The binder covered a patch of helices and loops, bordered by a short stretch of strand, on a GAF domain-containing protein from Paenibacillus. Lysines and arginines were plentiful there, interspersed with acidic and nonpolar side chains. The binder was a helical miniprotein of 92 residues.

Target sequence: MTKEERDVAAVELLKLLLTSTDSDVAALGEAEAETRKLKWLLVEGGASPRTERIRQKMSDGLTGSALRSGRVIKLDSGLADKDFFKLGEAIVLTERLRAAAALPLYPSKHHALVAIIGRRRDESYSAAAMSRADEVGRLLSACWRSDAQ

Starting binder sequence: MIDREKIEKIVKKYYEEFKEEGEIEPGDLVMLFDDLVDEEDEEIILDKKYKAKNQAFDIFKEVQESGIKINEKTLLRFAELYLEALDKELNQ

Here is the predicted structure of the unmutated complex.
Amino acid sequence: MTKEERDVAAVELLKLLLTSTDSDVAALGEAEAETRKLKWLLVEGGASPRTERIRQKMSDGLTGSALRSGRVIKLDSGLADKDFFKLGEAIVLTERLRAAAALPLYPSKHHALVAIIGRRRDESYSAAAMSRADEVGRLLSACWRSDAQ
Amino acid sequence: MIDREKIEKIVKKYYEEFKEEGEIEPGDLVMLFDDLVDEEDEEIILDKKYKAKNQAFDIFKEVQESGIKINEKTLLRFAELYLEALDKELNQ
Repeated sequence: MTKEERDVAAVELLKLLLTSTDSDVAALGEAEAETRKLKWLLVEGGASPRTERIRQKMSDGLTGSALRSGRVIKLDSGLADKDFFKLGEAIVLTERLRAAAALPLYPSKHHALVAIIGRRRDESYSAAAMSRADEVGRLLSACWRSDAQ
Repeated sequence: MIDREKIEKIVKKYYEEFKEEGEIEPGDLVMLFDDLVDEEDEEIILDKKYKAKNQAFDIFKEVQESGIKINEKTLLRFAELYLEALDKELNQ
């Protein structure tokens, strides 16, 4: 799969992630080992031009927890702005999210990605929504398996 | 405490990057503060960093709510407040 074809497929899968989980934002991030920073490769539903410029420590926040544990990490609703700031997750603040989940994606041994979904309303993700997110996440990981070597 | 010249360089880098997007927002502070401290270590340090960030964030929110526009010198002052608070936490 060419890079262009991969990016088109990934955008469509992020849109599917939005609708299947009733989210306002869905984004795909790449963790760079050399810089130890997370950057957002693709963002769907974003309201701020700042979101695509975010560079944050990959060890911090919701996404850092997901990458370290290898598990989906869910942010409970009802948190105050100060609590969101403590999480160190810039996209949550920048996009004004009130509920979020980070999904670690491992297309190969040498490639770690993370997806985030978020809602601007204060409503936590149900187990059913998280199950749908996991399924779409597997499809999204498959797009990066184009390294058929 | 990191070198004053290094702090000013980091603050200038972030100010130049973000001024084109409008007014400084809370997410911008997260990225700035992450670059001011060059460590990857223990849970104790992480907790102290979050306490120091909260102190600087409280002042930032008051300034933001007042409608005052944040220039480069104001952003430098927020960086200094964070680092001063962090130094205090580390020495307790």

All structures and outcomes here are a structural model's predictions, plausible but never checked by measurement. Each step made substitutions in the best binder so far, called the parent sequence, and was compared with it.

## Step 1: F57G+D58W

The starting binder had no reliable placement on the target, so Phe57 and Asp58, in its third helix, had no assignable partners. With F57G+D58W, the modelled interaction stayed about the same. The variant was equally unplaced, revealing little about either position, and was set aside.

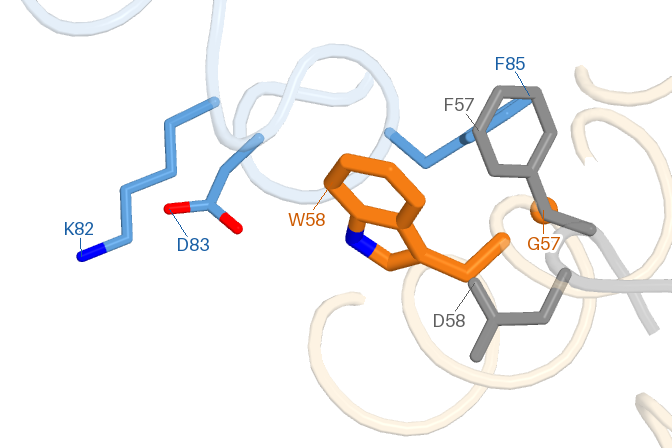
F57G+D58W near target Lys82, Asp83 and Phe85, with old side chains gray, new ones orange and target residues blue. Each close-up shows one of several predicted models, with close polar atoms joined by dashes; only those that persist from model to model count as bonds in the text.

## Step 2: E21F

Glu21, in the binder's first helix, likewise had no defined contacts. E21F was predicted to be advantageous and entered the parent sequence. The binder now adopted a credible position, with Phe21 against target Pro49, Arg50 and Arg53. An aromatic ring can rest on proline and the long stems of arginines, which probably provided an anchor.

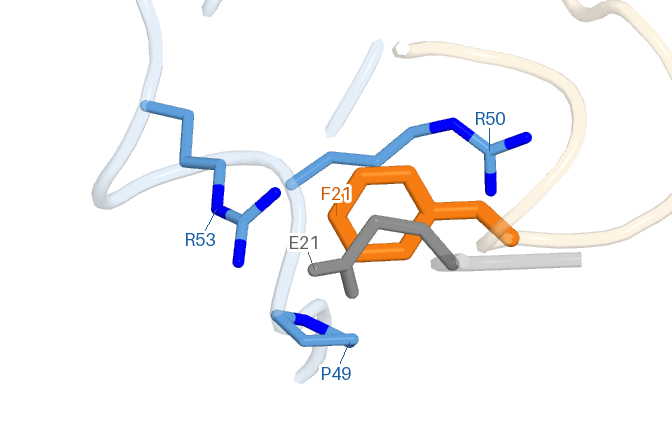
E21F with target Pro49, Arg50 and Arg53.

## Step 3: E25D+K49F

Binder loop residue Glu25 formed a salt bridge with target Arg50, while Lys49, in the third helix, sat near the similarly charged target Lys57. E25D+K49F was predicted to be tolerated, without gain, and was not kept. Asp25 preserved the bridge, and Phe49 found no lasting partner. Any relief of repulsion may have been offset by packing lost elsewhere, at target Lys82 and Phe85.

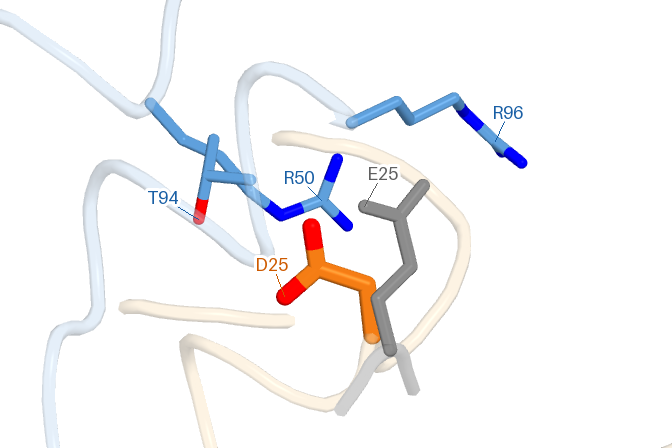
E25D with target Arg50, Thr94 and Arg96.

## Step 4: F33Y

Phe33, in the binder's second helix, lay against target Phe85. F33Y left the modelled interaction essentially unchanged, so the parent sequence stood. Tyrosine met the same partner, suggesting that the ring did the work and the hydroxyl added little.

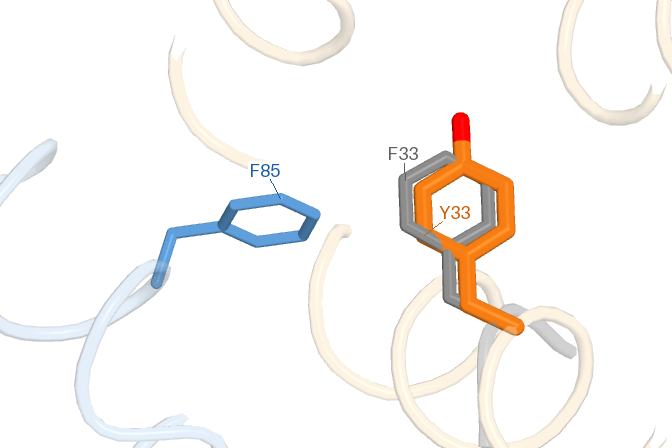
F33Y beside target Phe85.

## Step 5: F21K+Y50Q

Binder Phe21 covered target Pro49, Arg50 and Arg53, and Tyr50, in the binder's third helix, touched target Lys86. The modelled interaction got weaker with F21K+Y50Q, and the pair was rejected. The binder no longer docked reliably. Trading a ring for a positive charge beside arginines was a likely cause, although the substitutions were not separated.

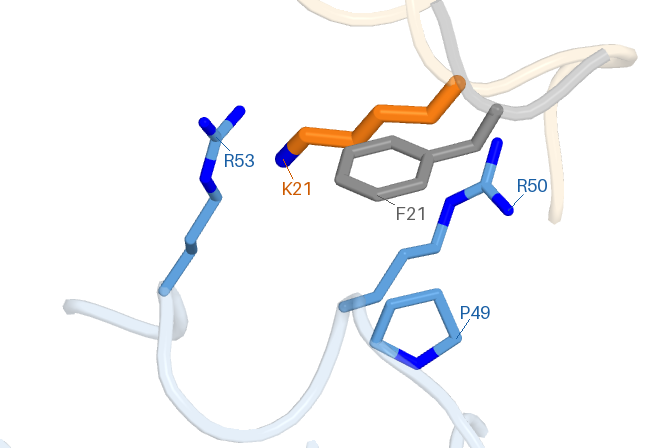
F21K with target Pro49, Arg50 and Arg53.

## Step 6: E17D+P26G

Glu17, in the binder's first helix, grazed target Arg53, and Pro26, in its second, rested on target Leu93. E17D+P26G was predicted to be tolerated but offered no advantage and was dropped. Asp17 remained marginal, while Gly26 only brushed target Phe85 and Leu93. Neither original side chain appeared essential.

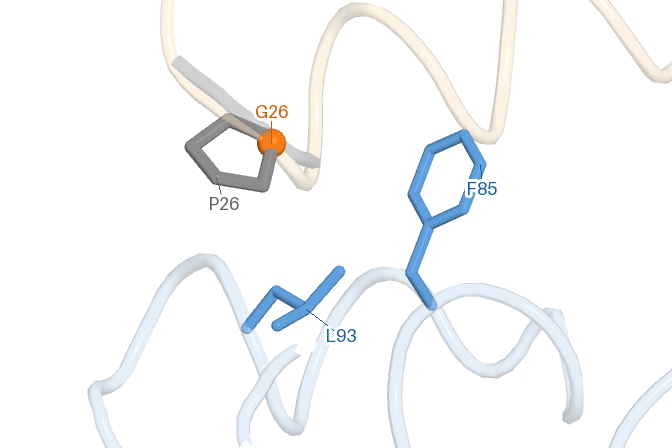
P26G with target Phe85 and Leu93.

## Step 7: F21D+D35Q

This step replaced binder Phe21, on the target's Pro49, Arg50 and Arg53, and second-helix Asp35, which paired with target Lys37. F21D+D35Q was predicted to be damaging and was discarded. No dependable placement remained. An acid might seem suited to arginines, but aspartate lacks the ring's broad surface; the removal of the Asp35 charge could also have been responsible.

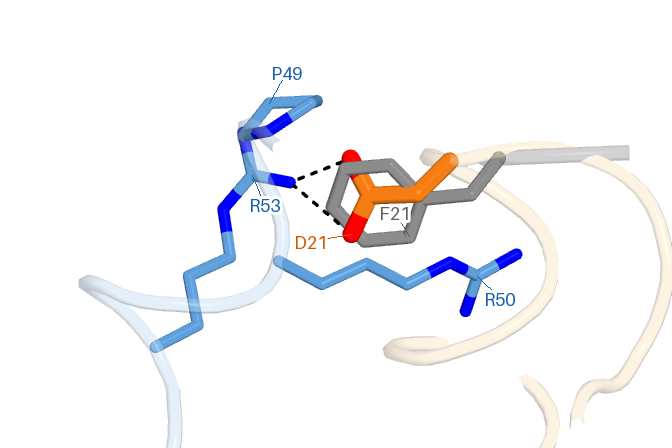
F21D with target Pro49, Arg50 and Arg53.

## Step 8: D35R+K53H

Binder Asp35 made its salt bridge with target Lys37, and binder Lys53, in the third helix, lay along target Phe85. D35R+K53H weakened the modelled interaction and was not retained. The docking became uncertain. Arginine would bring a positive charge toward a lysine, and histidine lacks lysine's long flexible stem, so either change could have hurt.

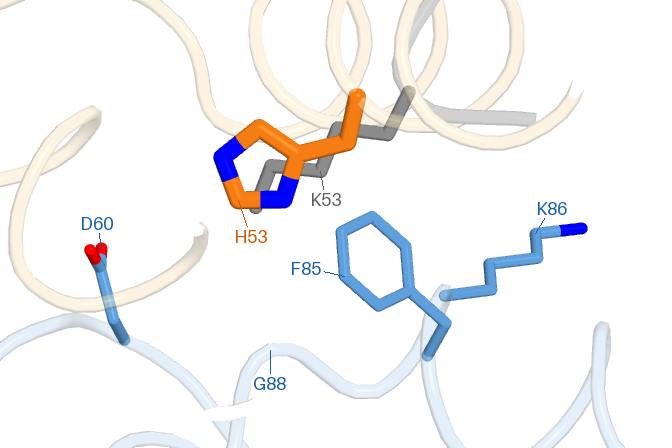
K53H with target Asp60, Phe85, Lys86 and Gly88.

## Step 9: D34S

Asp34, in the binder's second helix, formed salt bridges with target Lys37 and Lys57 and a hydrogen bond to the latter's backbone, but sat close to target Asp60. After D34S the modelled interaction was about as strong as before, and the parent sequence remained. Ser34 hydrogen-bonded to Asp60 and, through its own backbone, to Lys57. Losing the salt bridges may have cancelled the benefit of removing an acid from beside another acid.

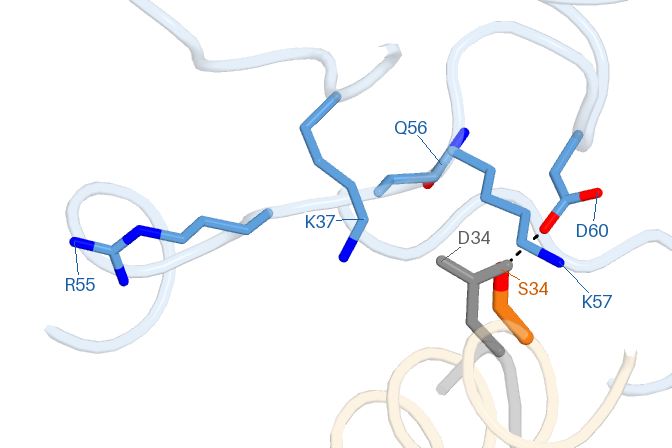
D34S with target Lys37, Lys57 and Asp60.

## Step 10: D28N+V30D

In the binder's second helix, Asp28 paired with target Arg50, and Val30 nestled against target Phe85, Gly88 and Ala90. The prediction for D28N+V30D was damaging, and the pair was abandoned. The binder lost its defined position. Neutralizing a salt bridge and pushing a charge into a nonpolar patch were both plausible reasons.

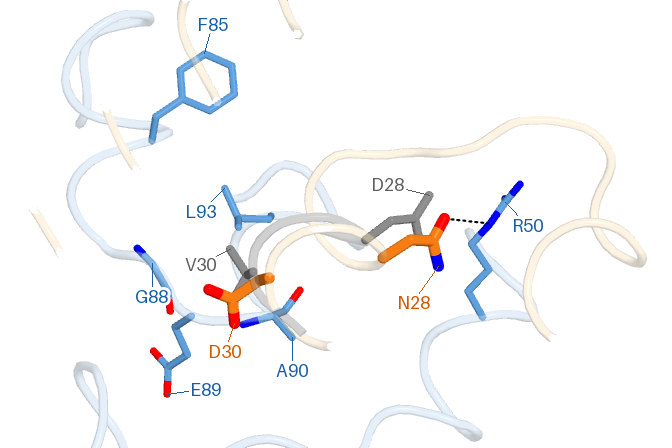
D28N+V30D with target Arg50, Phe85, Gly88 and Ala90.

## Step 11: Y50D

Binder Tyr50 leaned on target Lys86. Y50D was predicted to be tolerated, with no improvement to carry forward. Asp50 still touched Lys86 but formed no salt bridge. Evidently this contact did not require an aromatic ring.

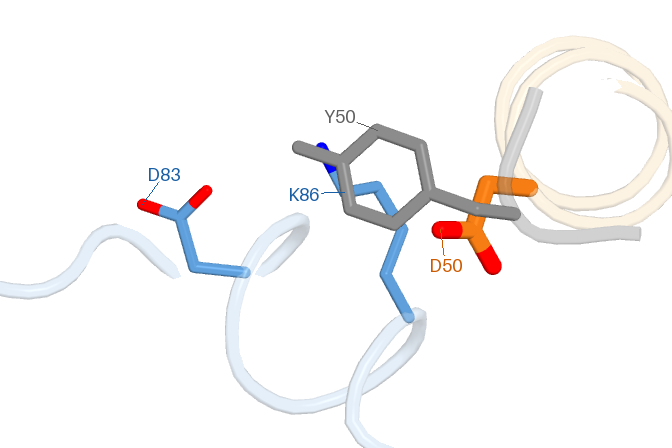
Y50D with target Asp83 and Lys86.

## Step 12: M31R+K53D

Met31, in the binder's second helix, contacted target Ile54, while binder Lys53 contacted target Phe85. With M31R+K53D the modelled interaction got weaker, and the parent sequence was unchanged. The variant could not be placed with confidence. The substitutions put an arginine and a short acid against hydrophobic partners, and either may have disrupted packing.

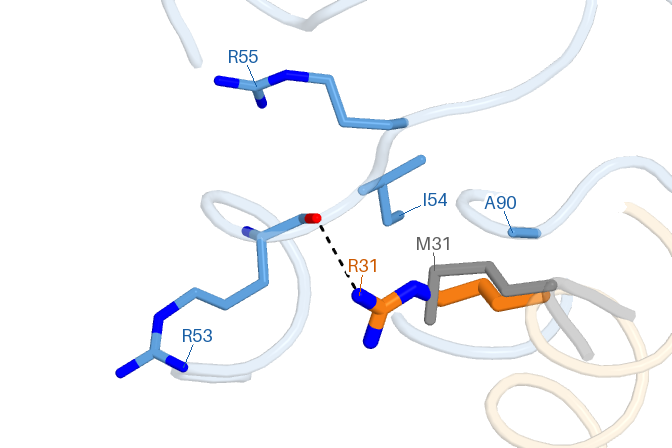
M31R with target Arg53, Ile54, Arg55 and Ala90.

## Step 13: Y50Q+F57W

Binder Tyr50 touched target Lys86, and binder Phe57 lay against target Asp81, Lys82 and Phe85. Y50Q+F57W made the modelled interaction much stronger, and both substitutions joined the parent sequence. Gln50 and Trp57 kept the same partners. Elsewhere, binder Pro26, Met31 and Glu43 reached target Phe85, Ala90 and Arg68, respectively, and binder Lys49 no longer crowded target Lys57. The larger tryptophan ring may have filled its site better, but neither substitution was tested alone.

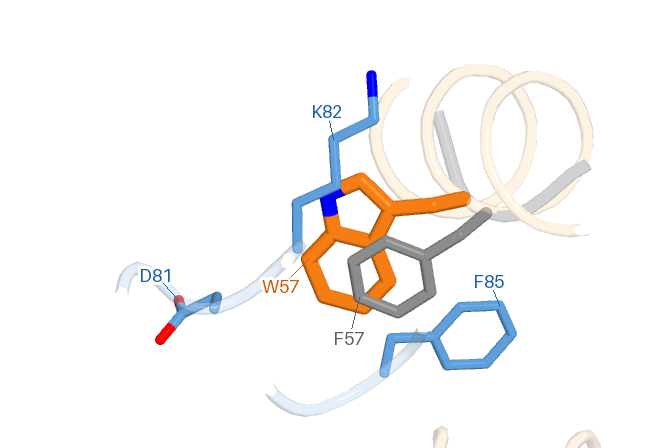
F57W with target Asp81, Lys82 and Phe85.

## Step 14: Q50N+D58A

Binder Gln50 rested on target Lys86, and binder Asp58 formed a salt bridge with target Lys82. Q50N+D58A was predicted to be severely damaging and was rejected. Asn50 still met Lys86, but Ala58 had no persistent contact. Binder Asn54 also left Lys82, and binder Lys49 lost a salt bridge with target Asp60. The missing Asp58 charge was a likely contributor, though shortening residue 50 could also have mattered.

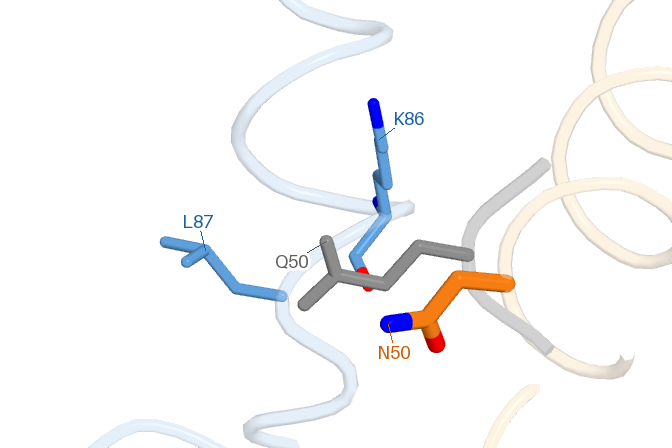
Q50N with target Lys86 and Leu87.

## Step 15: D34S

In the current parent sequence, Asp34 lay against target Lys57 and hydrogen-bonded with it, still near target Asp60 but now without salt bridges. D34S was predicted to be advantageous and was adopted. Ser34 touched target Gln56 and hydrogen-bonded to Asp60 and the Lys57 backbone, while binder Asp41 gained a salt bridge with target Arg36. Unlike in step 9, serine could relieve repulsion without sacrificing ion pairs, which may explain why the same substitution fared differently.

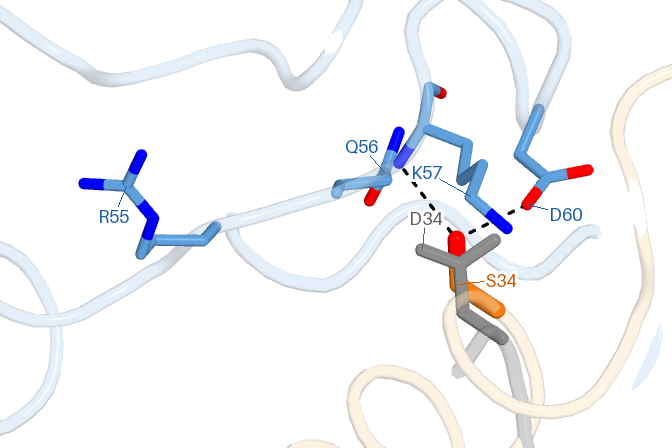
D34S with target Gln56, Lys57 and Asp60.

## Step 16: F33M

Binder Phe33 sat against target Phe85. The modelled interaction got weaker with F33M, so phenylalanine stayed. Met33 still reached Phe85, but binder Ser34 lost its bond to the target Lys57 backbone, and salt bridges to target Arg36 and Asp60 disappeared. Since tyrosine had been tolerated earlier, a rigid aromatic ring probably held this region in place better than a flexible chain.

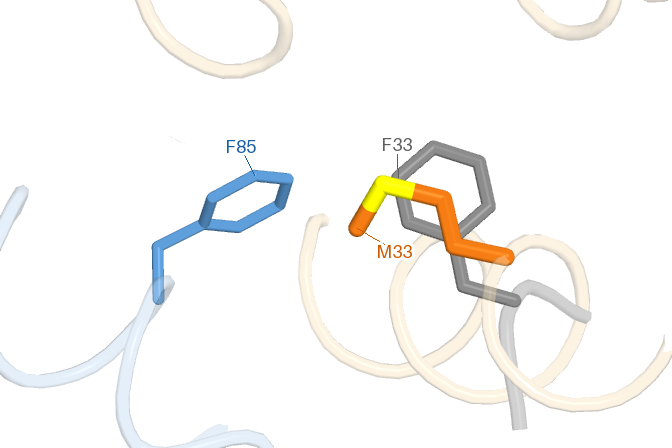
F33M beside target Phe85.

## Step 17: K53A

Binder Lys53 stretched across target Phe85 and Lys86 and hydrogen-bonded to the Lys86 backbone. K53A made the modelled interaction far weaker and was discarded. Ala53 retained only the Phe85 contact, and the binder's links from Ser34 to the target Lys57 backbone and from Asp41 to target Arg36 were also lost. This single substitution suggested that lysine's reach and its hydrogen-bonding tip helped seat the wider interface.

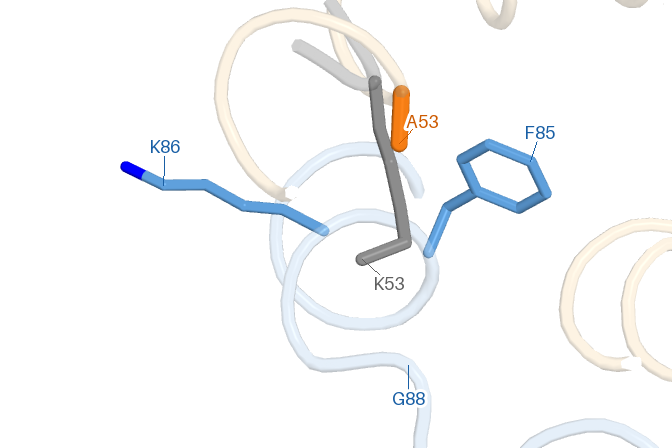
K53A with target Phe85, Lys86 and Gly88.

## Step 18: S34Q+K53Y

Binder Ser34 engaged target Gln56, Lys57 and Asp60, while binder Lys53 engaged target Phe85 and Lys86. S34Q+K53Y was predicted to be strongly damaging and was not kept. Gln34 hydrogen-bonded with target Lys57 and Gly88 but no longer with Asp60. Tyr53 preserved the packing without the bond to the Lys86 backbone, and binder Asn54 lost its hydrogen bond to Lys86 too. Bulk apparently could not replace these polar links, although the blame could not be divided between the substitutions.

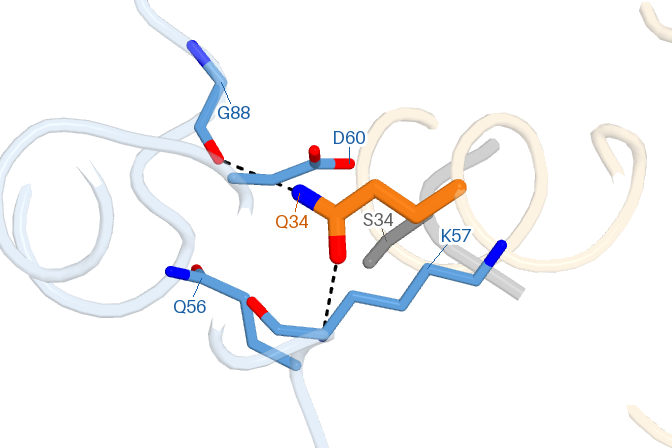
S34Q with target Gln56, Lys57, Asp60 and Gly88.

## The resulting design and the target's preferences

The best design came from step 15 and carried E21F+D34S+Y50Q+F57W. Its modelled interaction was much stronger than that of the starting binder, and its interface was confidently predicted.

Final binder sequence: MIDREKIEKIVKKYYEEFKEFGEIEPGDLVMLFSDLVDEEDEEIILDKKQKAKNQAWDIFKEVQESGIKINEKTLLRFAELYLEALDKELNQ

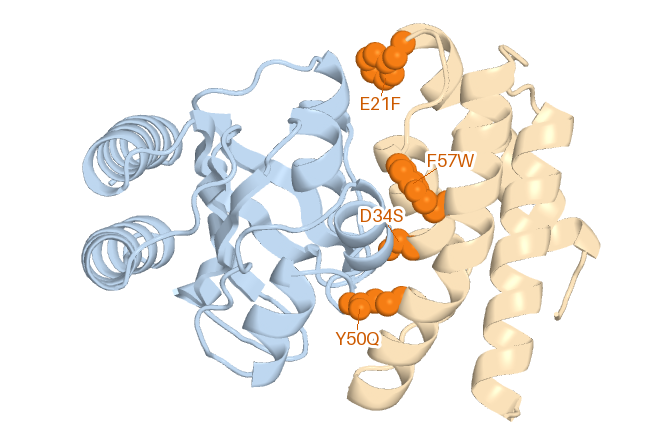
The final complex, with the target pale blue, the binder pale orange and side chains that differ from the start as orange spheres.

The predictions favored an aromatic ring at binder position 21, over target Pro49, Arg50 and Arg53, and a nonpolar cluster around target Phe85. That cluster included binder Leu29, Val30, a ring at 33 and Trp57, whose gain came together with Gln50. Binder position 53 was best served by lysine, able both to lie on Phe85 and to reach the target Lys86 backbone. At binder position 34, small, neutral serine suited the neighboring target Asp60 once Gln50 and Trp57 were present.

Around this core, the predictions favored keeping binder acids opposite the target's positive charges: 25 and 28 at Arg50, 35 at Lys37 and Lys57, 39 and 41 at Arg36, and 58 at Lys82. Support for these came from contacts and paired substitutions only. The clearest changes to avoid were methionine at binder position 33 and alanine at 53. With less certainty, the predictions also argued against charged residues at 21, 30 or 31, other replacements for Lys53, and removal of the acids at 28, 35 or 58.